Target, a phosphodiesterase from unclassified Deltaproteobacteria: MRILCIADIHGHLAPLQQVLAFGKMQGCTLVLAAGDLCFPGAEPLQTWKALMTVRAHCVQGVSDRALAVVDPDDLSAWDAQQEQRIERLRRTQQELGDVILERLQRLPTIFRMTLEDGGELLLVHGSPSDPSTAITHDMTDEEILPLLDDEGASVVVCGGGHVPFERQVESTRIVCAGSVGESPTPGVIHAAILDTSSAGVQVRIVQLVIGEKP

Starting binder, a nanobody: EVQLLESGGGLVQAGDSLRLSCAASGRTDLLIAMGWFRQAPGKEREFVAAINLSRGITYYADSVKGRFTISRDNAKNTVYLQMNSLKPEDTAIYYCAANVFFNRRTVTDPNEWDYWGQGTQVTVSS

Co-folded model of the target and the binder:
Amino acid sequence: MRILCIADIHGHLAPLQQVLAFGKMQGCTLVLAAGDLCFPGAEPLQTWKALMTVRAHCVQGVSDRALAVVDPDDLSAWDAQQEQRIERLRRTQQELGDVILERLQRLPTIFRMTLEDGGELLLVHGSPSDPSTAITHDMTDEEILPLLDDEGASVVVCGGGHVPFERQVESTRIVCAGSVGESPTPGVIHAAILDTSSAGVQVRIVQLVIGEKP
Amino acid sequence: EVQLLESGGGLVQAGDSLRLSCAASGRTDLLIAMGWFRQAPGKEREFVAAINLSRGITYYADSVKGRFTISRDNAKNTVYLQMNSLKPEDTAIYYCAANVFFNRRTVTDPNEWDYWGQGTQVTVSS
């Protein structure tokens, strides 16, 4: 099986459309989305609809929960930049509407699947122990192990860190997909492709340039 | 609605210690992290420390590492800043902050914090 893993789309439709088209060209038959789907980018509704069209398995990220539960009237603005962020939250909630906001609130924090080799894959936003605590490339194994929460998974697919990487920590392969919409490298889309079989899992970290055609 | 109330500020001498408290009330179930910023006269607001409320992971500005300790009491919805070995450069208004969008990449950016207290003055004389 070939799996497209994405995360941290943040409501940026064009990068999402590009990485989904790439995944289709690569023969991916499953899409996993590790949260932070719709905020603060300019196209939250179209981003949600694109994910639903491809039947992506989505988990709840920090911004997904905040969209569902935060009242922008309760927030404090320190300066004009913070006021603009609050107004973008309000606009995003209005554009998505109550039905989609309820769907975001009900997203699971963990998605689980059995792999062809008998191992288990977890999809999470930050880490298995905590959606708000990301596993990052600059952590040691000793820092990562508590975040895995002794789940026993063979593969953990996660977002939240925005810098893509893969790493074996004891019995667990960690795959951080990076960010589709908000890479720390300007103009870049990050994703991962998993090839799964009875022999195990192979991981490719992929990088696309926004707007560049093959 | 979330409200944050700081306490524990005052006038101390260099080398002294001070403990700040921040009590959160209202919809505290929304909060992911709490922290402290400070602002000296004529300077920009700068990050001091933060704590993730679920796992207790802490973050510190380089200028306070080893001297300041942030801690939490989730039962009281309160965070503390223990400030040891205070210097005149630590003189500032200290603001408690909280957020529902915690992101360790931007923890030092005040624009990424959603709720703020009124501040408490800390003055360190030489």
């Amino acid at each position: 099986m070939r799996i497209l893993c994405i995360a941290d789309i943040h409501g940026h439709l064009a990068p999402l459309q590009q990485v989904l088209a790439f995944g289709k060209m690569q023969g991916c038959t499953l899409v996993l989305a590790a949260g932070d789907l719709c905020f603060p980018g300019a196209e939250p509704l179209q981003t949600w609809k694109a994910l639903m069209t491809v039947r992506a398995h989505c988990v709840q990220g920090v911004s997904d929960r905040a969209l569902a539960v935060v009242d922008p009237d309760d927030l404090s603005a320190w300066d004009a930049q913070q006021e603009q962020r609050i107004e973008r939250l309000r606009r995003t909630q209005q554009e998505l509407g109550d039905v989609i906001l309820e769907r975001l609130q009900r997203l699971p924090t963990i998605f689980r699947m059995t792999l062809e080799d008998g191992g288990e894959l977890l999809l999470v936003h930050g880490s298995p122990s905590d959606p708000s605590t990301a596993i990052t490339h600059d952590m040691t194994d000793e820092e990562i192990l508590p975040l895995l929460d002794d789940e026993g998974a063979s593969v953990v697919v996660c977002g939240g860190g925005h810098v893509p990487f893969e790493r074996q920590v004891e019995s667990t392969r960690i795959v951080c997909a990076g960010s589709v919409g908000e890479s720390p490298t300007p103009g870049v889309i990050h994703a991962a492709i998993l090839d799964t079989s009875s022999a195990g899992v192979q991981v490719r970290i992929v990088q696309l340039v926004i707007g560049e055609k093959p | 609605e979330v409200q944050l109330l700081e306490s524990g500020g005052g006038l101390v001498q260099a080398g002294d210690s001070l403990r700040l408290s921040c009590a959160a009330s209202g919809r505290t179930d929304l909060l992911i992290a709490m922290g402290w910023f400070r602002q000296a006269p004529g300077k920009e607001r700068e990050f001091v420390a933060a704590i993730n409320l679920s796992r207790g992971i802490t973050y510190y500005a380089d200028s306070v590492k080893g001297r300041f300790t942030i801690s939490r009491d989730n039962a009281k919805n309160t965070v503390y800043l223990q400030m040891n070995s205070l210097k005149p450069e630590d003189t500032a208004i200290y603001y408690c902050a909280a957020n529902v969008f915690f992101n360790r990449r931007t923890v030092t950016d005040p624009n990424e914090w959603d709720y703020w207290g009124q501040g408490t003055q800390v003055t360190v004389s030489s």

The site spans target helices and loops. From the binder's CDR3, Phe101 sits among target Phe39, Ser63, Ala66, Arg85 and Leu89, Arg105 meets target His162, and the end of the loop runs along target Asp74 to Ser76. CDR2 faces target Asp130, Ser132 and Thr133, while CDR1 reaches target Val69.

All structures and changes in binding described here are computed predictions, not measurements. Numbering is sequential along each chain, with no antibody scheme. Each candidate carries mutations in the binder and is compared with the template, the best design so far.

## Candidate 1

The R55G+R105Y+T106S variant is predicted to bind about as strongly as the starting design, which remains the template. Gly55 gives up arginine's contact with target Asp130 and its hydrogen bond to the target Pro146 backbone. Tyr105 trades a hydrogen bond to target His162 for one to the Gly161 backbone, and lies along target Gly161 to Val163. Position 106 makes no lasting contact either way.

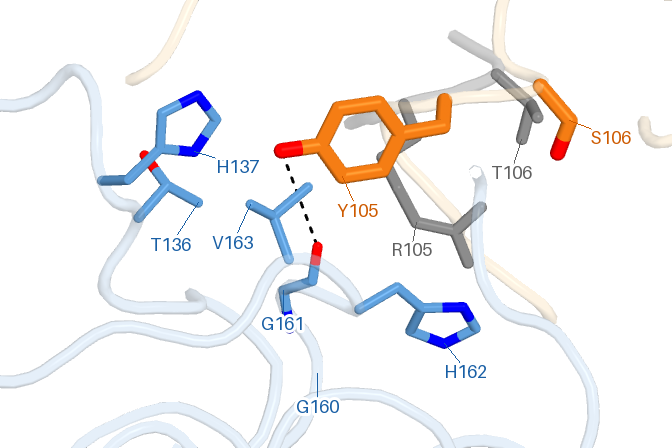
R105Y and T106S near target Gly161, His162 and Val163, with old side chains gray, new ones orange and target residues blue. Only one of the repeated predictions is pictured each time, with dashes for its possible hydrogen bonds; the text follows the consensus of the predictions, so the two can differ.

## Candidate 2

Under R55H+F101Q+F102N, interaction with the target is predicted to be strongly disfavoured, and no reliable binding pose emerges. Phe102 only grazes the target, but Phe101 occupies a largely nonpolar pocket. A polar amide there is a plausible cause, though the mutations cannot be separated.

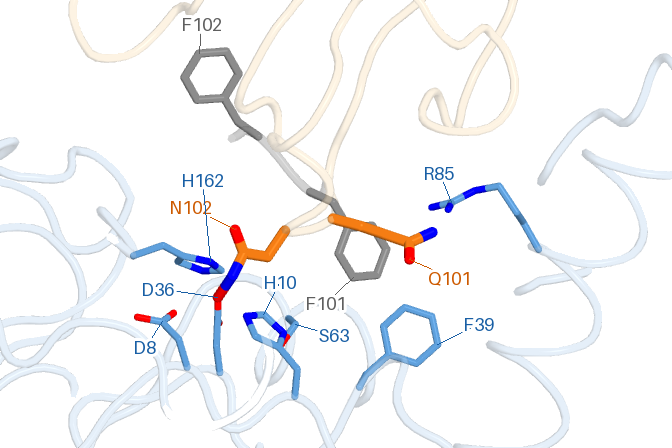
F101Q and F102N near target Phe39, Ser63, Arg85 and His162.

## Candidate 3

Our model estimates that I32S+S54Y+W113Q greatly diminishes binding, and it cannot place the binder with confidence. In the template, Ile32 rests against target Ser132, Ser54 hydrogen-bonds to target Asp130, and the Trp113 backbone bonds to target Gln82. Tyrosine may crowd the space that serine fits, but any of the three could be responsible.

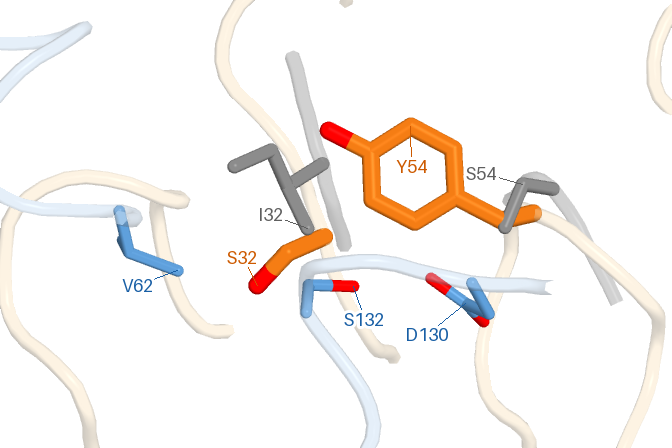
S54Y and I32S near target Val62, Asp130 and Ser132.

## Candidate 4

The D114E substitution sharply reduces predicted affinity, leaving the pose uncertain. Asp114 lies against target Leu75 and shares a backbone hydrogen bond with target Ser76. Glutamate keeps the charge and adds only a methylene group, which suggests that side-chain length matters here.

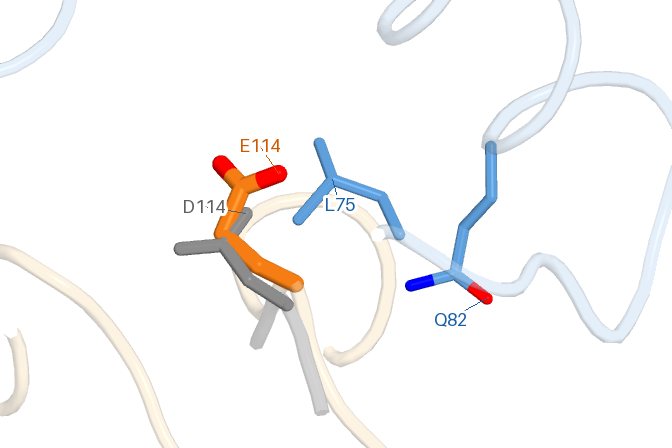
D114E near target Leu75 and Gln82.

## Candidate 5

If S54N is applied, binding is expected to stay about flat. Serine's hydrogen bond to target Asp130 becomes a simple contact, and binder Phe101 loses touch with target Arg85. Either small polar residue seems acceptable at 54. The template is unchanged.

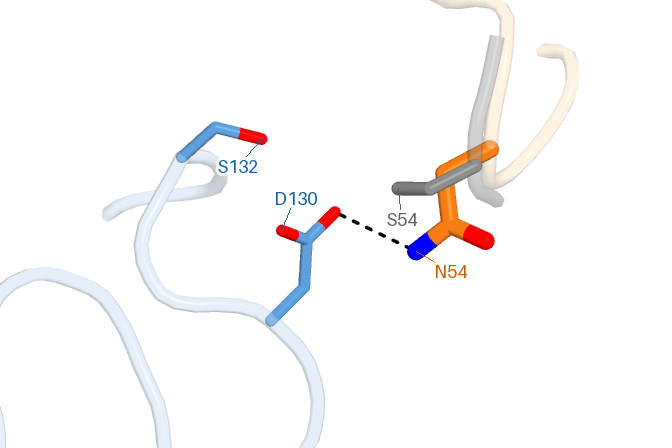
S54N near target Asp130 and Ser132.

## Candidate 6

The L30I+R55G+R105Y variant is expected to bind about as well as the template and does not replace it. Ile30 only brushes target Val69, where leucine sat firmly, while binder Arg27 gains a hydrogen bond to that residue's backbone. Gly55 hardly reaches the target, and Tyr105 again bonds to the target Gly161 backbone. Arg55 appears dispensable, at least alongside Tyr105.

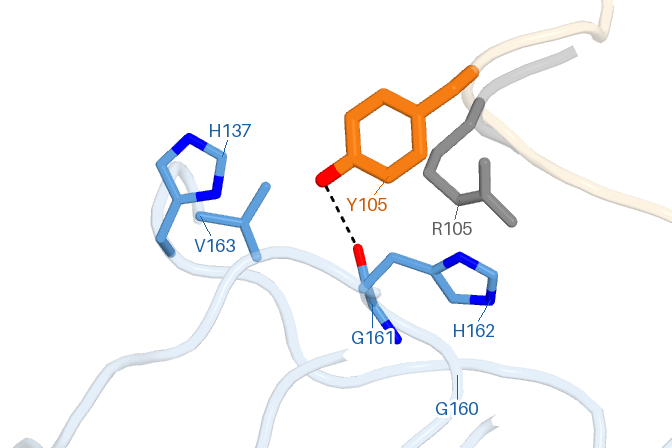
R105Y near target Gly161, His162 and Val163.

## Candidate 7

Under S54N+R55L+R104E, the modelled interaction is favoured, and this becomes the template. Asn54 touches target Asp130, and Leu55 lies across target Asp130 and Thr133. Position 104 gives up a salt bridge with target Asp138 and a hydrogen bond to target Thr136, bonding instead to the target Ala134 backbone. Binder Ile32 also reaches target Val62. Since S54N alone is neutral, the gain probably involves Leu55, Glu104 or both.

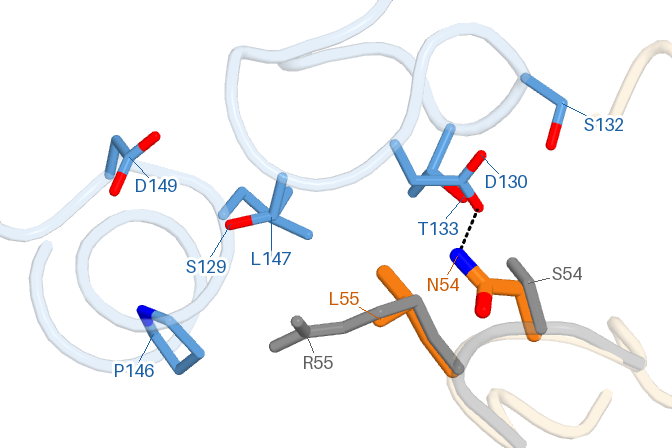
R55L and S54N near target Asp130, Ser132, Thr133 and Pro146.

## Candidate 8

Our model estimates that N103S greatly boosts binding, so it joins the template. Neither asparagine nor serine holds a lasting contact with the target, and the contacts leave the gain unexplained. Serine may better suit the shape of CDR3.

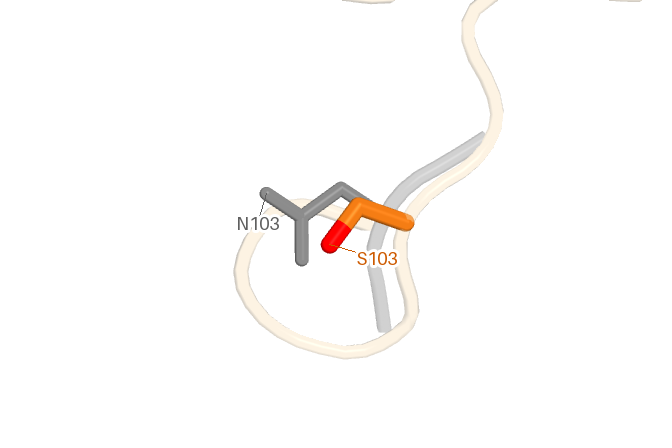
N103S, with no target residue close enough to be drawn.

## Candidate 9

The N52Y substitution is predicted to reduce affinity severely, with no dependable pose. In the template, Asn52 lies just within reach of target Asp130, Ser132 and Thr133. Such light contact need not mean spare room, and an aromatic ring may be too large.

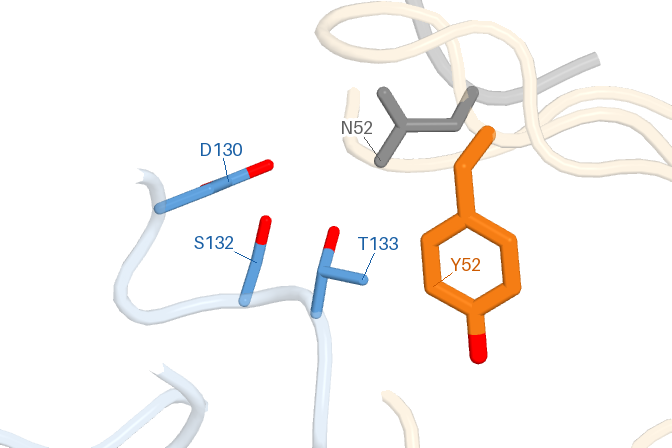
N52Y near target Asp130, Ser132 and Thr133.

## Candidate 10

If L55N+R105Q+N111L is applied, predicted binding goes down steeply. Asn55 hydrogen-bonds to target Asp130 and Thr133. Gln105 bonds to the backbone of target Gly160 and Gly161 but leaves His162. Leu111 stays against target Gln81 and Gln82, without asparagine's hydrogen bond to Gln81. Binder Asp29 and Leu30 also lose backbone bonds to target Arg65. The new hydrogen bonds apparently fail to offset these losses.

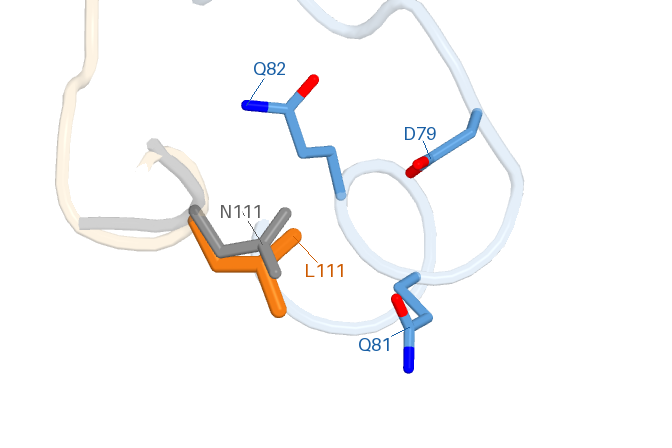
N111L near target Asp79, Gln81 and Gln82.

## Candidate 11

The I32V+I57Y+V100Y variant is predicted to bind far less strongly, and its placement is unresolved. In the template, Ile32 contacts target Val62 and Ser132, Ile57 skims target Thr133, and Val100 nestles against target Ala66 and Val70. Tyrosine might overfill that last patch, though its effect is not isolated.

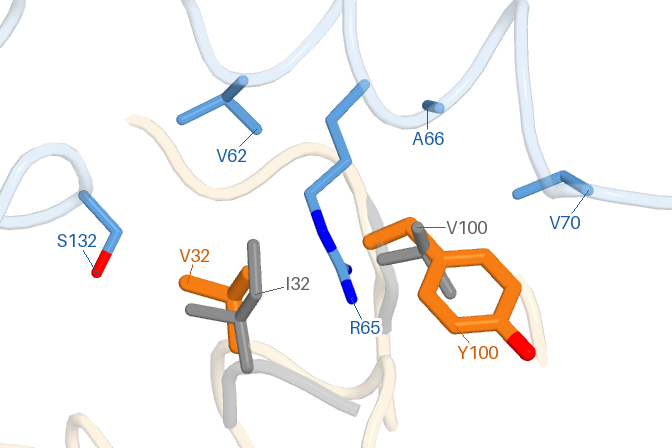
V100Y and I32V near target Val62, Ala66, Val70 and Ser132.

## Candidate 12

Under L30I+I57G+N111G, interaction is predicted to be favoured, and all three mutations enter the template. Ile30 keeps leucine's contacts with target Arg65 and Val69. Gly57 leaves target Thr133, and Gly111 drops the hydrogen bond to target Gln81. Elsewhere, binder Arg27 bonds to the target Val69 backbone and binder Asn52 to target Ser132, while binder Ile32 loses its contacts. Trimming side chains may let the loops settle differently.

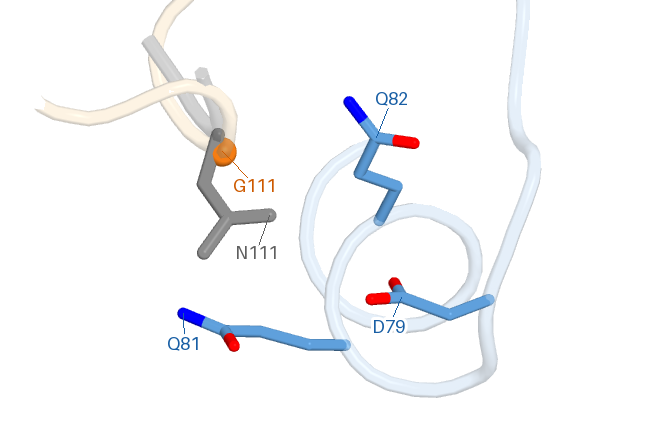
N111G near target Asp79, Gln81 and Gln82.

## Candidate 13

Our model estimates that I30L+G111N+W113Y diminishes binding. Asn111 recovers its hydrogen bond to target Gln81, and Tyr113, like tryptophan, makes only glancing contact with target Gln82. However, Leu30 lacks the backbone bond to target Arg65, binder Arg27 releases target Val69, and binder Phe101 loses target Val70. Contacts along this stretch may matter more than the bond to Gln81.

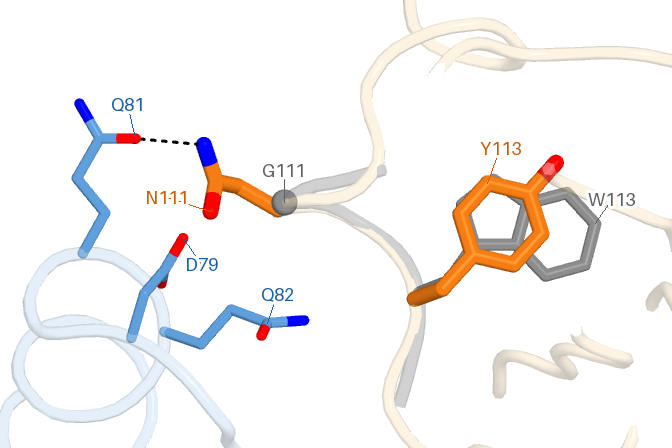
G111N and W113Y near target Asp79, Gln81 and Gln82.

## Candidate 14

The L55W+F101M+Y115Q substitutions greatly reduce computed affinity. The binder shifts, and none of the new residues keeps a stable contact. Gone are Leu55 on target Asp130 and Thr133, Phe101 in its pocket, and Tyr115 on target Asp74 and Leu75. Methionine is nonpolar but may not replace a flat ring, although the other mutations could share the blame.

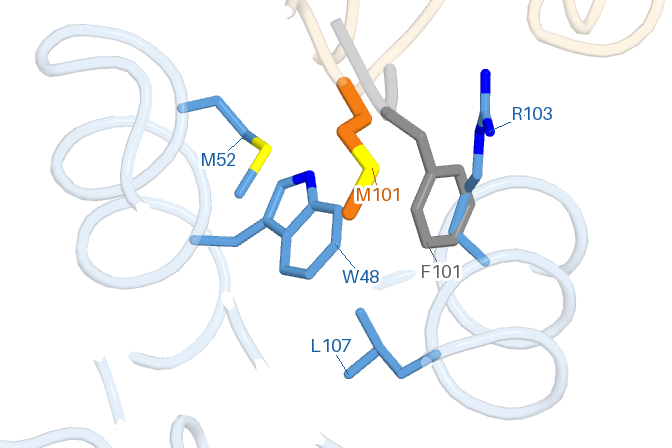
F101M, with the template overlaid on the candidate's pose and target Trp48, Met52, Arg103 and Leu107 drawn.

## Candidate 15

If F101S is applied, binding is expected to fall drastically, and the model finds no convincing pose. Serine is too small to span target Phe39, Ser63, Ala66, Val70 and Leu89 as phenylalanine does. This single mutation supports reading Phe101 as a hydrophobic anchor, consistent with the candidates carrying glutamine or methionine there.

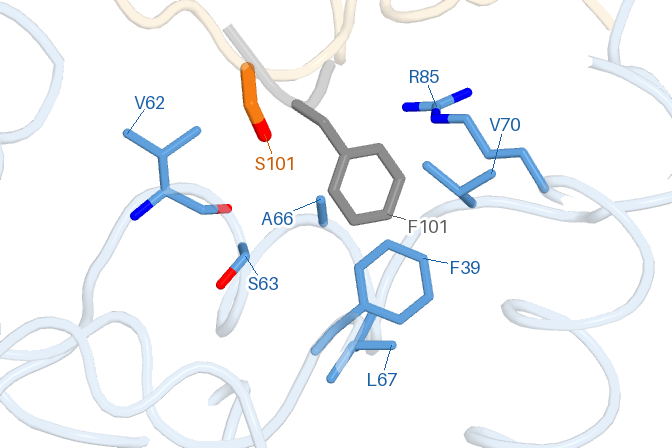
F101S overlaid on the template's pose, near target Phe39, Ser63, Ala66 and Val70.

## Candidate 16

The L55N+E104N+Y115M variant is predicted to bind less strongly. Asn55 again hydrogen-bonds to target Asp130 and Thr133. Asn104 keeps the bond to the target Ala134 backbone and adds contacts with target Ser132 and Thr133. Met115 holds target Leu75 but loses Asp74, and CDR1 slips from target Val69. Once more, extra polar contacts do not ensure a better prediction.

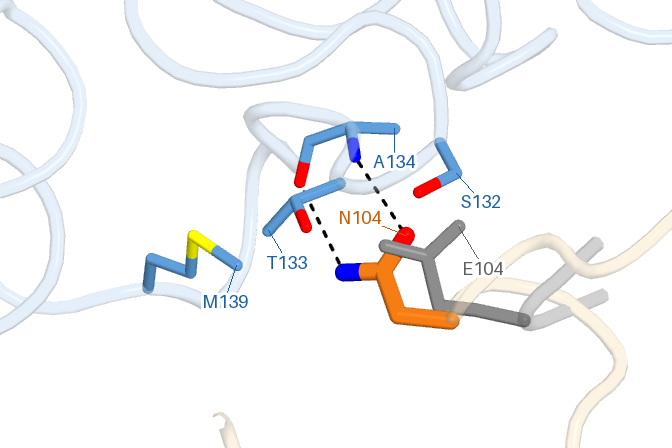
E104N near target Ser132, Thr133 and Ala134.

## Candidate 17

Under R105Q, the predicted interaction is strongly disfavoured. Glutamine still touches target His162 but exchanges the hydrogen bond to it for bonds to the target Gly160 and Gly161 backbone. Binder Ile30 also loses its bond to target Arg65. Tyrosine lacks the His162 bond too, yet is tolerated in earlier combinations, so a large side chain with a broad, flat end may be what counts.

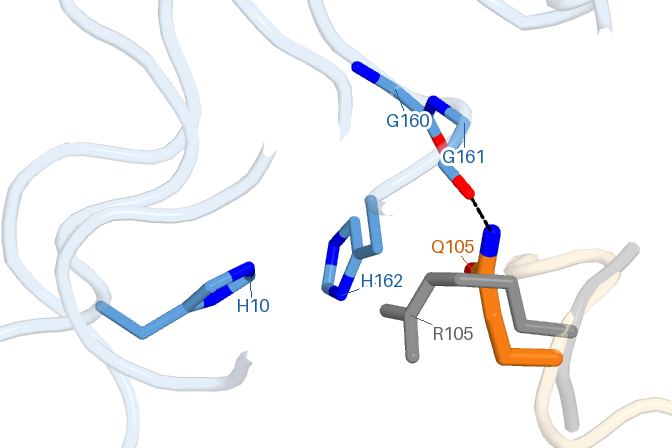
R105Q near target His10, Gly160, Gly161 and His162.

## Candidate 18

Our model estimates that R27Y+F102Y+P110F greatly diminishes binding, with no trustworthy pose. In the template, Arg27 hydrogen-bonds to the target Val69 backbone, while Phe102 and Pro110 only skirt the target. Losing that bond, or the loop rigidity that proline provides, could contribute.

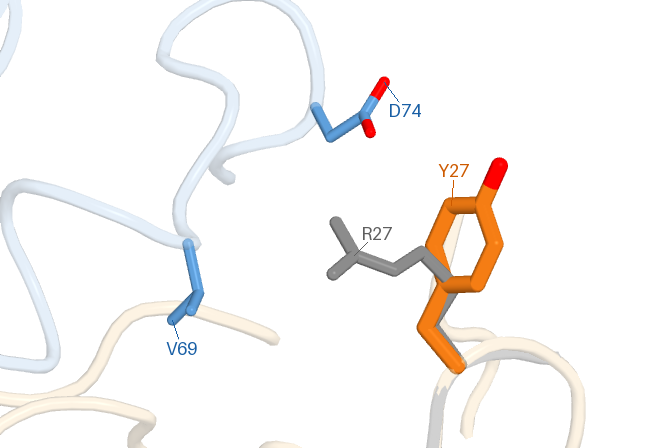
R27Y overlaid on the template's pose, near target Val69 and Asp74.

## What the target wants

The best design is candidate 12, which carries L30I+S54N+R55L+I57G+N103S+R104E+N111G. Its interface is modelled with confidence, and its predicted binding is far better than that of the start.

Final sequence: EVQLLESGGGLVQAGDSLRLSCAASGRTDILIAMGWFRQAPGKEREFVAAINLNLGGTYYADSVKGRFTISRDNAKNTVYLQMNSLKPEDTAIYYCAANVFFSERTVTDPGEWDYWGQGTQVTVSS

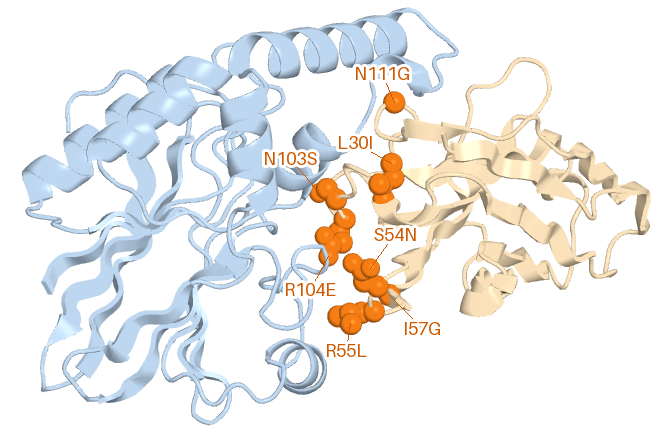
The final complex, with the target pale blue, the binder pale orange and side chains that differ from the start as orange spheres.

The predictions favour an interface carried by CDR3. Keep the Phe101 ring in the pocket around target Phe39, Ala66 and Leu89, and a large residue at 105 beside target His162, either arginine or possibly tyrosine. Keep the short Asp114, which in the final design bonds to target Ser76 and forms a salt bridge with target Arg85. Serine is strongly preferred to asparagine at 103, despite making no lasting contact.

Around this core, the predictions favour small polar residues at 52 and 54 facing target Asp130 and Ser132. Leu55, Glu104, Ile30, Gly57 and Gly111 are supported only in combinations. Arg27, Val100 and Tyr115 add contacts along target Ala66 to Leu75, though none is tested alone.

The clearest things to avoid are serine at 101, glutamine at 105, glutamate at 114 and tyrosine at 52, each of which alone causes a large predicted loss.